The binder covers a patch of strands and loops on an arrestin-like N-terminal domain-containing protein from Thermogutta sp., where hydrophobic side chains lie beside charged ones and exposed backbone. It is a 94-residue minibinder that meets this surface mainly through its first and fourth helices.

Target sequence: MEPTILVRLDSPRTTFQPGETLSGEFRLEGATREQLRAVELSVLWYTDGKGDQDLHVRHFERWAPETGDVIIPGRAFRFSTVLPKSPLSYDGLILRIRWCLRLRVFLKEGGEVHEEIPFRLGRTAPARVKLA

Starting binder sequence: SESESESEIDEKKLQMLKNELKDLIKNQGSDPGFVKAVKKIIAVVEKALKKKKDVSAKKVVKELEKLVEELESEGGWYKDALKSLLKIFKKILQ

Co-folded model of the target and the binder:
């Protein structure tokens, strides 16, 4: 049985301004405590272009039974972080800067499930499309 | 006038890179450190565009690598972004 990650942001928006708070909750369904090795939450930005992707984590939380954390499937877990001033999201022809909230759930028997919620930080110039 | 340069820079790719960097500056204009750093990169690209066939892609990449390394030592959030940009530039120019 593979767990499901449910995420709900406090704000229904997909675009946030620098300095705003990104907050919400997540919960795990369809798994037992005994199946879970760890849960990780990341707020991160990455660059993307020509197949390369470098990730830069700005907020990180980890829950693991081995460190005394309690992971209870079905229970909502709150998160909150203040978004930085930069870098702003960018959608260029060859370069992209993208932001997301990422959740990863690791299973004791191996493997993981994940959920990614993209969002935009600030406003970006319209994408330019060049036809050759 | 030189005809033997097999590693000639692709002017269209270099112009594309310049345009993207200028667009990026407009997008990130509220971060003066990043804007200053990217303007230095643009200057290297512009110099290469003026030299056209007198400069190779390898030489331009080496100049950009050196510049990013210098800027990286100054710190700030943009050093990671510049490193990521450099990886993309190398693939585009080579």
């Amino acid at each position: 049985m593979e767990p499901t990650i449910l995420v709900r942001l406090d704000s229904p928006r997909t675009t946030f301004q620098p300095g705003e708070t990104l907050s919400g909750e997540f919960r795990l369904e369809g798994a037992t405590r005994e199946q879970l090795r760890a849960v990780e939450l990341s707020v991160l930005w990455y660059t993307d272009g020509k197949g390369d992707q470098d990730l830069h984590v700005r907020h990180f939380e980890r829950w693991a039974p081995e460190t005394g954390d309690v992971i209870i499937p079905g229970r909502a877990f709150r998160f909150s972080t203040v978004l930085p001033k930069s870098p702003l999201s960018y959608d260029g022809l060859i370069l992209r800067i993208r932001w997301c909230l990422r959740l990863r759930v690791f299973l004791k028997e191996g493997g993981e499930v994940h959920e990614e919620i993209p969002f935009r930080l600030g406003r970006t110039a319209p994408a330019r499309v060049k036809l050759a | 006038s030189e005809s033997e340069s097999e590693s000639e820079i692709d002017e269209k790719k270099l112009q594309m890179l310049k345009n993207e960097l200028k667009d990026l500056i407009k997008n990130q204009g509220s971060d003066p450190g990043f804007v200053k750093a990217v303007k230095k990169i643009i200057a290297v690209v512009e110099k290469a565009l003026k030299k056209k066939k007198d400069v190779s892609a390898k030489k331009v990449v080496k100049e950009l690598e050196k510049l990013v390394e210098e800027l990286e030592s100054e710190g700030g959030w943009y050093k990671d972004a510049l490193k990521s940009l450099l990886k993309i530039f190398k693939k585009i120019l080579q």

All structures and outcomes here are computed predictions, untested by experiment. Each trial makes its replacements in the binder, starting from the best design so far, and is judged against that design.

## Trial 1

Q: Does asparagine in place of Ile88 tend to improve or spoil binding?

A: It improves predicted binding greatly and is carried forward. On the fourth helix, isoleucine rests against target Gly49. Asparagine instead touches target Ile94 and hydrogen-bonds to its backbone, suggesting that a small polar group suits this spot.

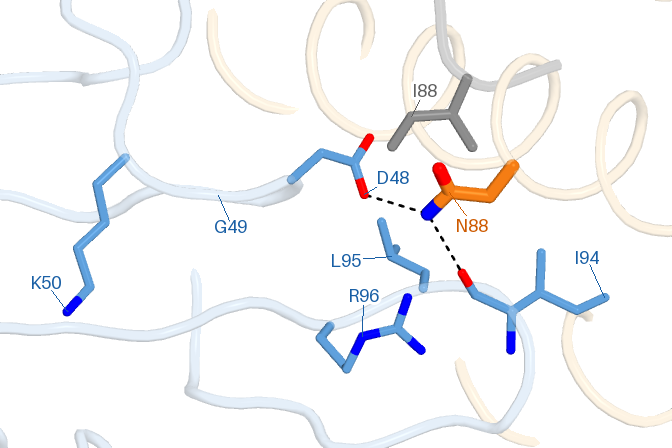
Asparagine (orange) in place of binder Ile88 (gray), with target residues including Gly49 and Ile94 in blue. Here and below, any dashes link polar atoms that lie close in one sampled model; the discussion ignores those that don't recur across predictions.

## Trial 2

Q: Is proline in place of Asn88 likely to hurt the interaction?

A: Yes, it is predicted to, so asparagine stays. Proline loses the hydrogen bond and only grazes target Ile94 and Leu95. It may also strain the helix.

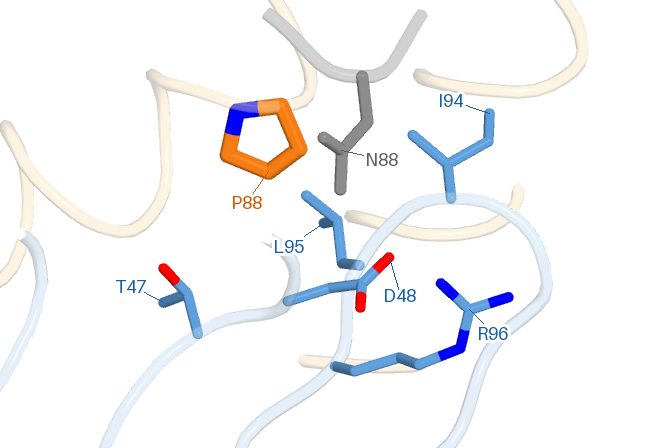
Proline in place of Asn88, near target Ile94 and Leu95.

## Trial 3

Q: Arginine in place of Asp80: keep, cut or indifferent?

A: Cut; modelled binding worsens. This fourth-helix aspartate lies against target His56, whereas arginine bonds to the backbone of target Gln53, apparently a poor exchange.

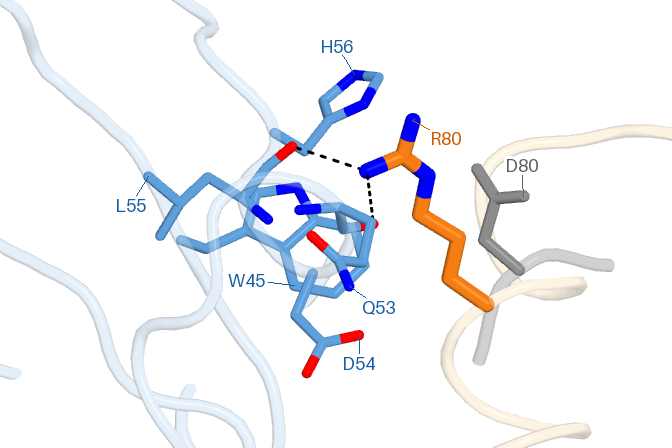
Arginine in place of Asp80, near target Gln53 and His56.

## Trial 4

Q: What is the verdict on leucine in place of Ala81, with methionine in place of Ile92?

A: Beneficial in the prediction, and both fourth-helix replacements are carried forward. Alanine hardly reaches target Leu95, while leucine nestles against target Leu95 and Ile97. Methionine retains contact with target Ile94 and adds target Lys50. Fuller packing probably helps, though neither replacement can be credited alone.

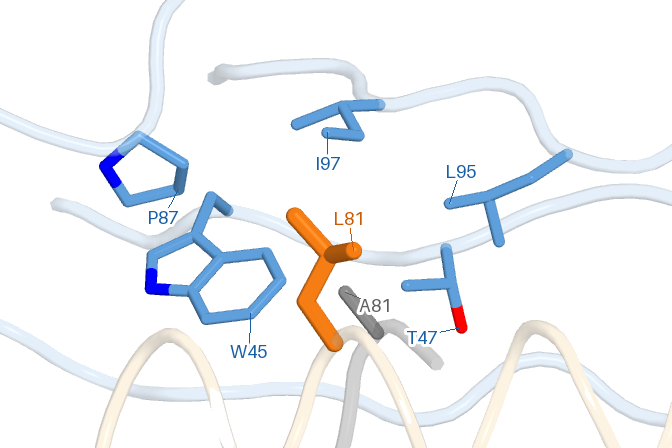
Leucine in place of Ala81, near target Leu95 and Ile97.

## Trial 5

Q: Does arginine in place of Glu20 improve or spoil binding?

A: It spoils predicted binding badly and is dropped. From the first helix, glutamate hydrogen-bonds to the backbone of target Leu93, Ile94 and Leu95. Arginine loses these bonds, probably because backbone NH groups need an acceptor, which its side chain lacks.

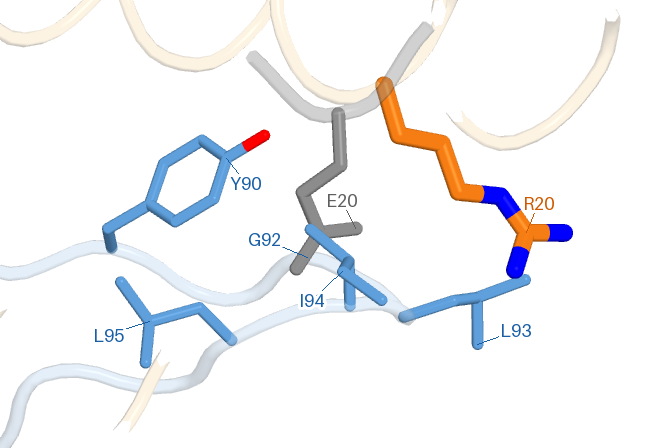
Arginine in place of Glu20, near target Leu93, Ile94 and Leu95.

## Trial 6

Q: Are leucine in place of Met16 and valine in place of Leu81 likely to hurt?

A: No, the modelled interaction stays about the same, and neither is adopted. On the first helix, Leu16 largely gives up methionine's contact with target Ile94. Binder Val81 keeps target Ile97 and trades target Leu95 for Trp45, so a smaller hydrophobic residue seems tolerable.

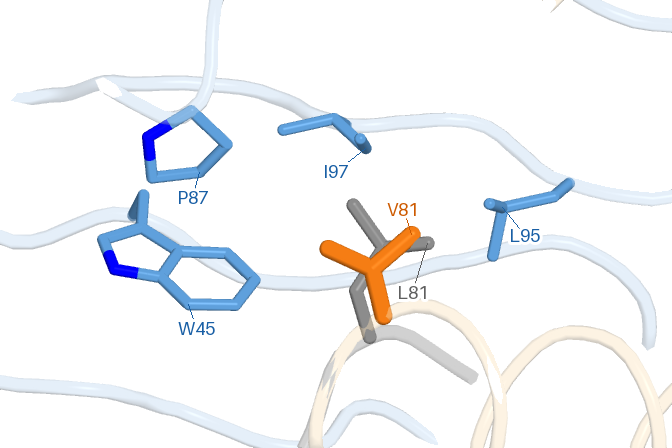
Valine in place of Leu81, near target Trp45, Leu95 and Ile97.

## Trial 7

Q: Histidine in place of Glu20, with leucine in place of Trp77: keep, cut or indifferent?

A: Cut; predicted binding worsens. Histidine keeps the backbone bonds to target Ile94 and Leu95 but loses that to Leu93. On the fourth helix, leucine preserves tryptophan's contacts with target Ser86 and Pro87 and adds target Trp45. Either replacement could be responsible.

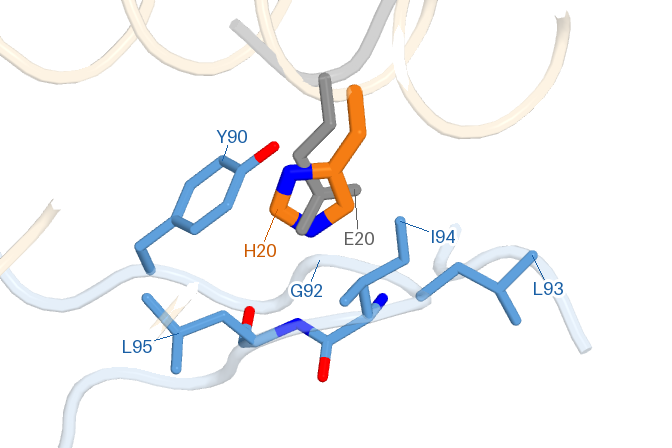
Histidine in place of Glu20, near target Leu93, Ile94 and Leu95.

## Trial 8

Q: What is the verdict on leucine in place of Asp80?

A: Neutral in the prediction, so aspartate stays. In the best design so far, aspartate touches target Trp45 and His56 and hydrogen-bonds to the latter. Leucine keeps only the packing against that histidine, which arginine lacks, so the packing may matter more than the bond.

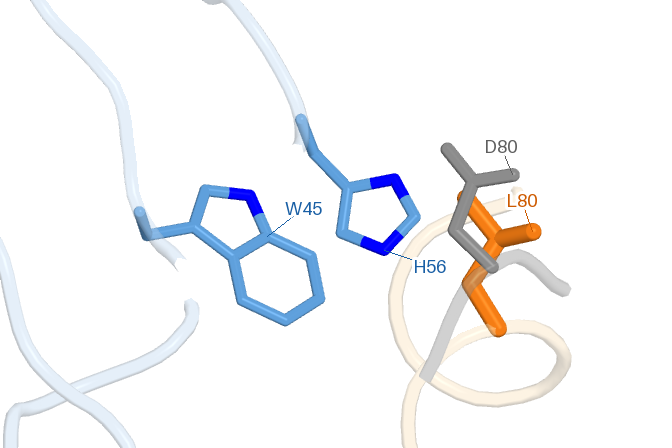
Leucine in place of Asp80, near target Trp45 and His56.

## Trial 9

Q: Do histidine in place of Leu81 and methionine in place of Lys91 improve or spoil binding?

A: They are predicted to spoil it and are dropped. Histidine keeps target Ile97 but loses Leu95; farther along the helix, methionine keeps target Lys50 but loses Gly51. A polar ring may suit the hydrophobic patch poorly, though the effects cannot be separated.

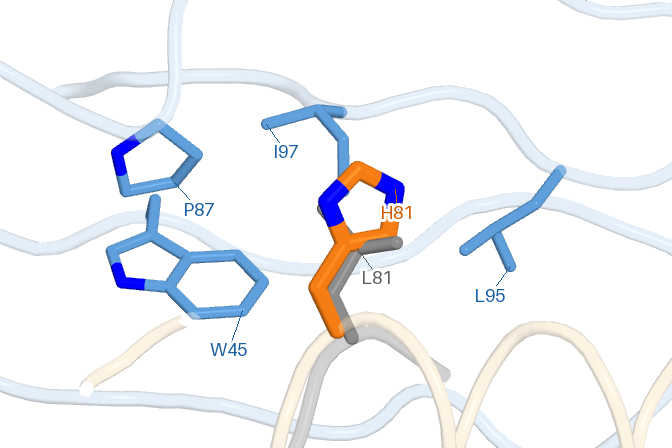
Histidine in place of Leu81, near target Leu95 and Ile97.

## Trial 10

Q: Is valine in place of Asn88 likely to hurt?

A: Yes, computed binding weakens, so asparagine stays. Asparagine now bonds to the backbone of target Asp48, Gly51 and Ile94, bridging two stretches of chain. Valine merely leans on target Leu95, and its inability to form such bonds probably explains the loss.

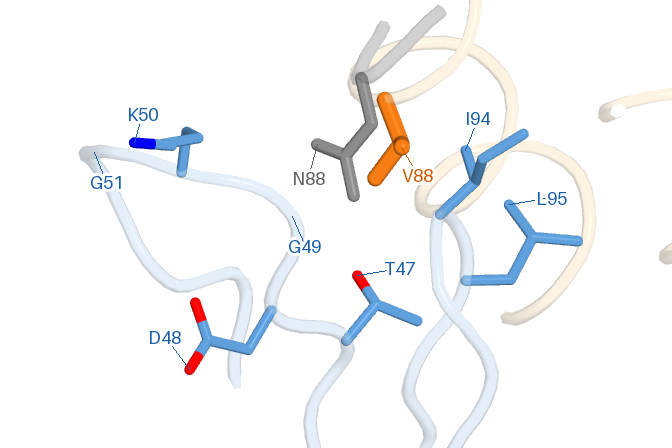
Valine in place of Asn88, near target Asp48, Gly51, Ile94 and Leu95.

## Trial 11

Q: Glutamate in place of Ser5, with glycine in place of Asn88: keep, cut or indifferent?

A: Cut; expected binding worsens. Binder position 5, in a loop, has no lasting target contact either way. Glycine loses asparagine's hydrogen bonds and only brushes target Lys50 and Ile94, making it the likelier, though unproven, cause.

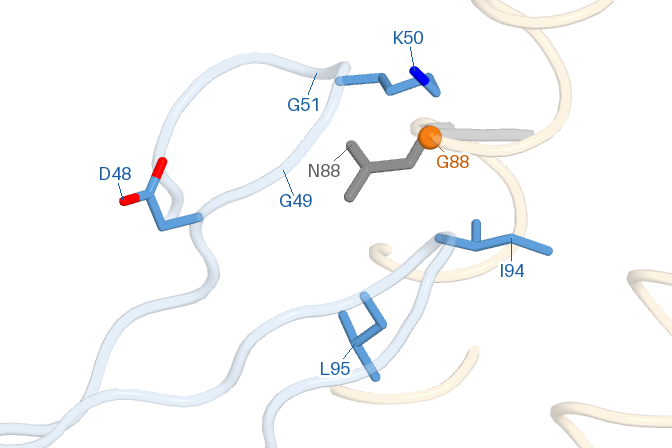
Glycine in place of Asn88, near target Lys50 and Ile94.

## Trial 12

Q: What is the verdict on glutamine in place of Trp77?

A: Detrimental to predicted binding, so tryptophan stays. Its broad ring covers target Ser86 and Pro87. Glutamine offers a hydrogen bond to that serine, which apparently cannot make up for the lost packing.

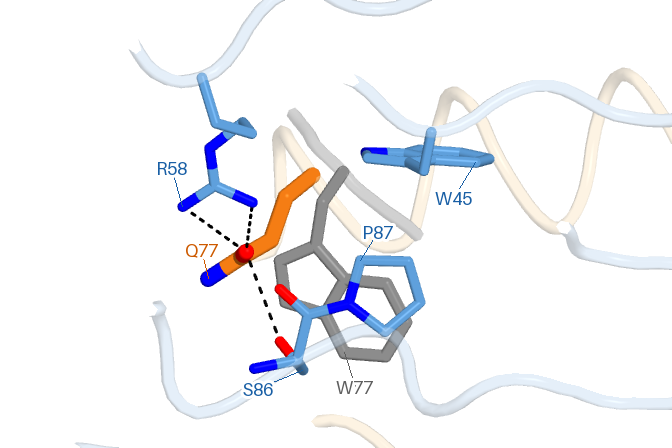
Glutamine in place of Trp77, near target Ser86 and Pro87.

## Trial 13

Q: Does arginine in place of Leu85 improve or spoil binding?

A: It spoils modelled binding severely and is dropped. This fourth-helix leucine sits against target Ile94 and Leu95. Arginine leaves the former, bonds to the backbone of target Lys50 and Asp52, and forms a salt bridge with target Asp54. The binder shifts, suggesting that charge fits poorly here despite the new bonds.

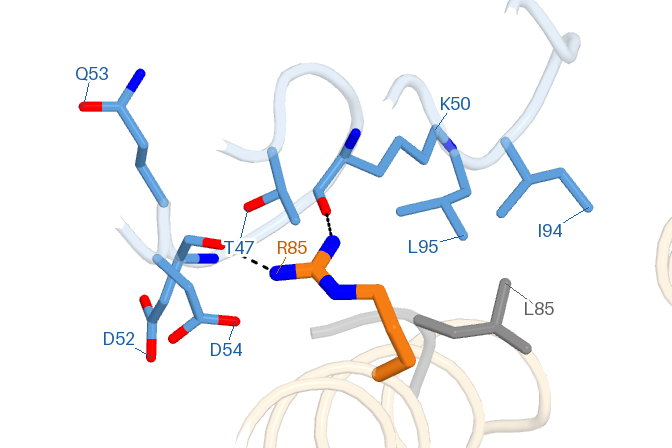
Arginine in place of Leu85, near target Lys50, Asp52, Asp54 and Leu95.

## Trial 14

Q: Is glutamine in place of Ser84 likely to hurt?

A: Yes, it is predicted to, so serine stays. From the fourth helix, serine hydrogen-bonds to target Thr47 and Asp54. Glutamine bonds instead to the backbone of target Asp52, and binder Lys87 loses its salt bridge to target Asp54. Glutamine may be too long for this network.

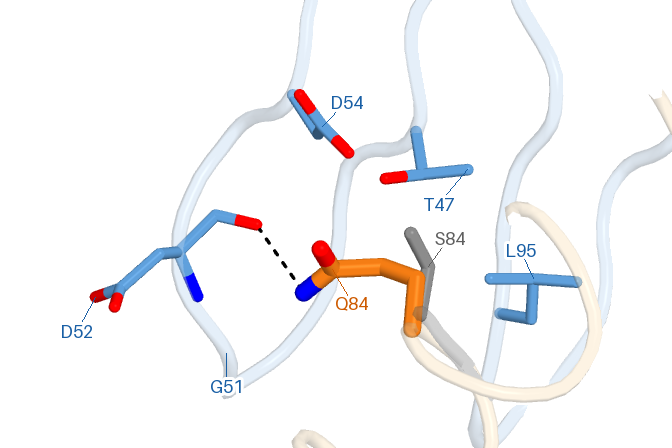
Glutamine in place of Ser84, near target Thr47, Asp52 and Asp54.

## Trial 15

Q: Tryptophan in place of Phe89: keep, cut or indifferent?

A: Cut; computed binding worsens. This fourth-helix phenylalanine touches target Ile94, whereas tryptophan meets target Leu95 and the binder settles differently, perhaps to accommodate the larger ring.

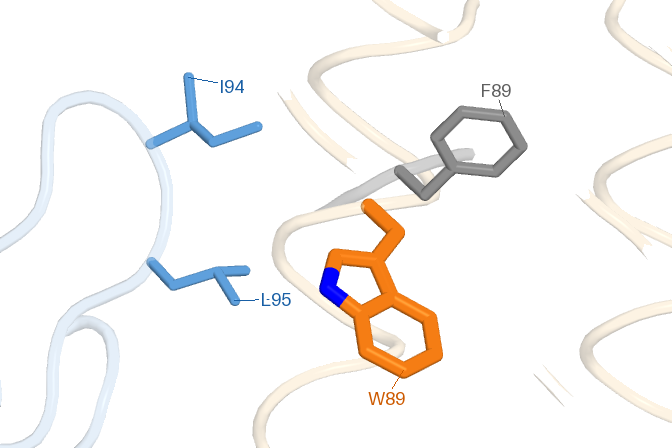
Tryptophan in place of Phe89, near target Ile94 and Leu95.

## Trial 16

Q: What is the verdict on arginine in place of Gln28?

A: Strongly detrimental in the prediction, so glutamine stays. From a binder loop, it touches target Pro87 and Leu88 and bonds to the latter's backbone. Arginine lies against target Leu88 and Tyr90 without that bond, which may be an important anchor.

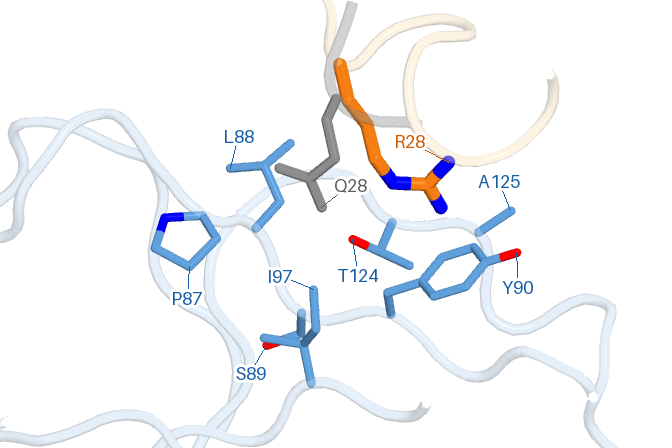
Arginine in place of Gln28, near target Pro87, Leu88 and Tyr90.

## Trial 17

Q: Does leucine in place of Glu20 improve or spoil binding?

A: It spoils predicted binding and is dropped. Leucine touches target Tyr90, Ile94 and Leu95 but makes none of glutamate's backbone bonds, so packing alone seems insufficient.

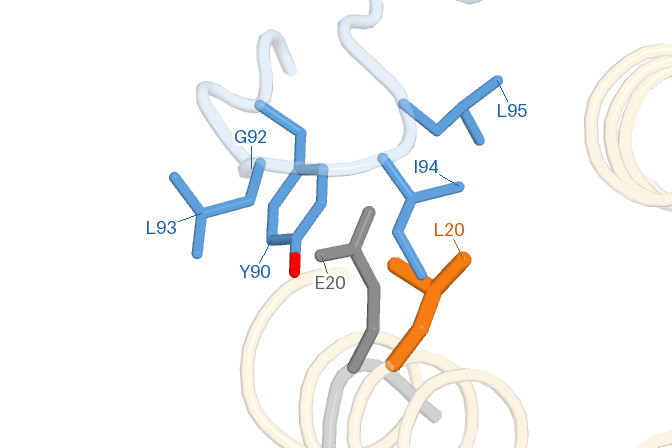
Leucine in place of Glu20, near target Tyr90, Ile94 and Leu95.

## Trial 18

Q: Is aspartate in place of Glu20 likely to hurt?

A: No, predicted binding is about the same, and glutamate stays. The shorter acid loses the bond to target Leu95 but keeps those to the backbone of target Leu93 and Ile94, suggesting that the carboxylate matters more than its reach.

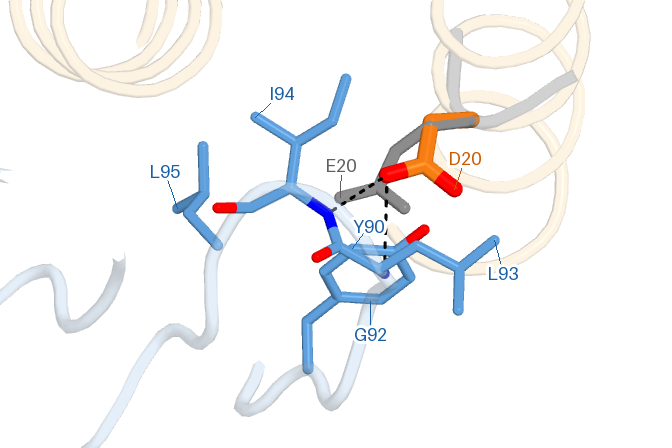
Aspartate in place of Glu20, near target Leu93 and Ile94.

## The resulting design

The best design overall comes from trial 4. It carries Leu81, Asn88 and Met92 and is predicted to bind far better than the start.

Final binder sequence: SESESESEIDEKKLQMLKNELKDLIKNQGSDPGFVKAVKKIIAVVEKALKKKKDVSAKKVVKELEKLVEELESEGGWYKDLLKSLLKNFKKMLQ

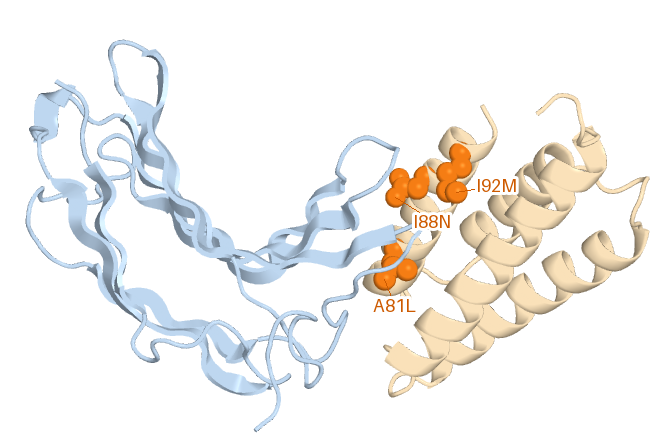
The final complex, with the target pale blue, the binder pale orange and side chains that differ from the start as orange spheres.

The predictions favor a binder that hydrogen-bonds to the target's exposed backbone, using an acid at position 20, glutamine at 28 and asparagine at 88, although some of that asparagine's bonds can lapse without evident cost. A small serine at binder position 84 suits target Thr47 and Asp54.

Around these polar contacts, they favor hydrophobic packing: binder Leu85, Phe89 and probably leucine or valine at 81 against target Ile94, Leu95 and Ile97, and binder Trp77 over target Pro87. Binder Met92 is supported only together with Leu81, and position 80 accepts aspartate or leucine.

In the binder, they disfavor arginine at 20, 28, 80 or 85, extra bulk at 84 or 89, and side chains unable to hydrogen-bond at 20 or 88.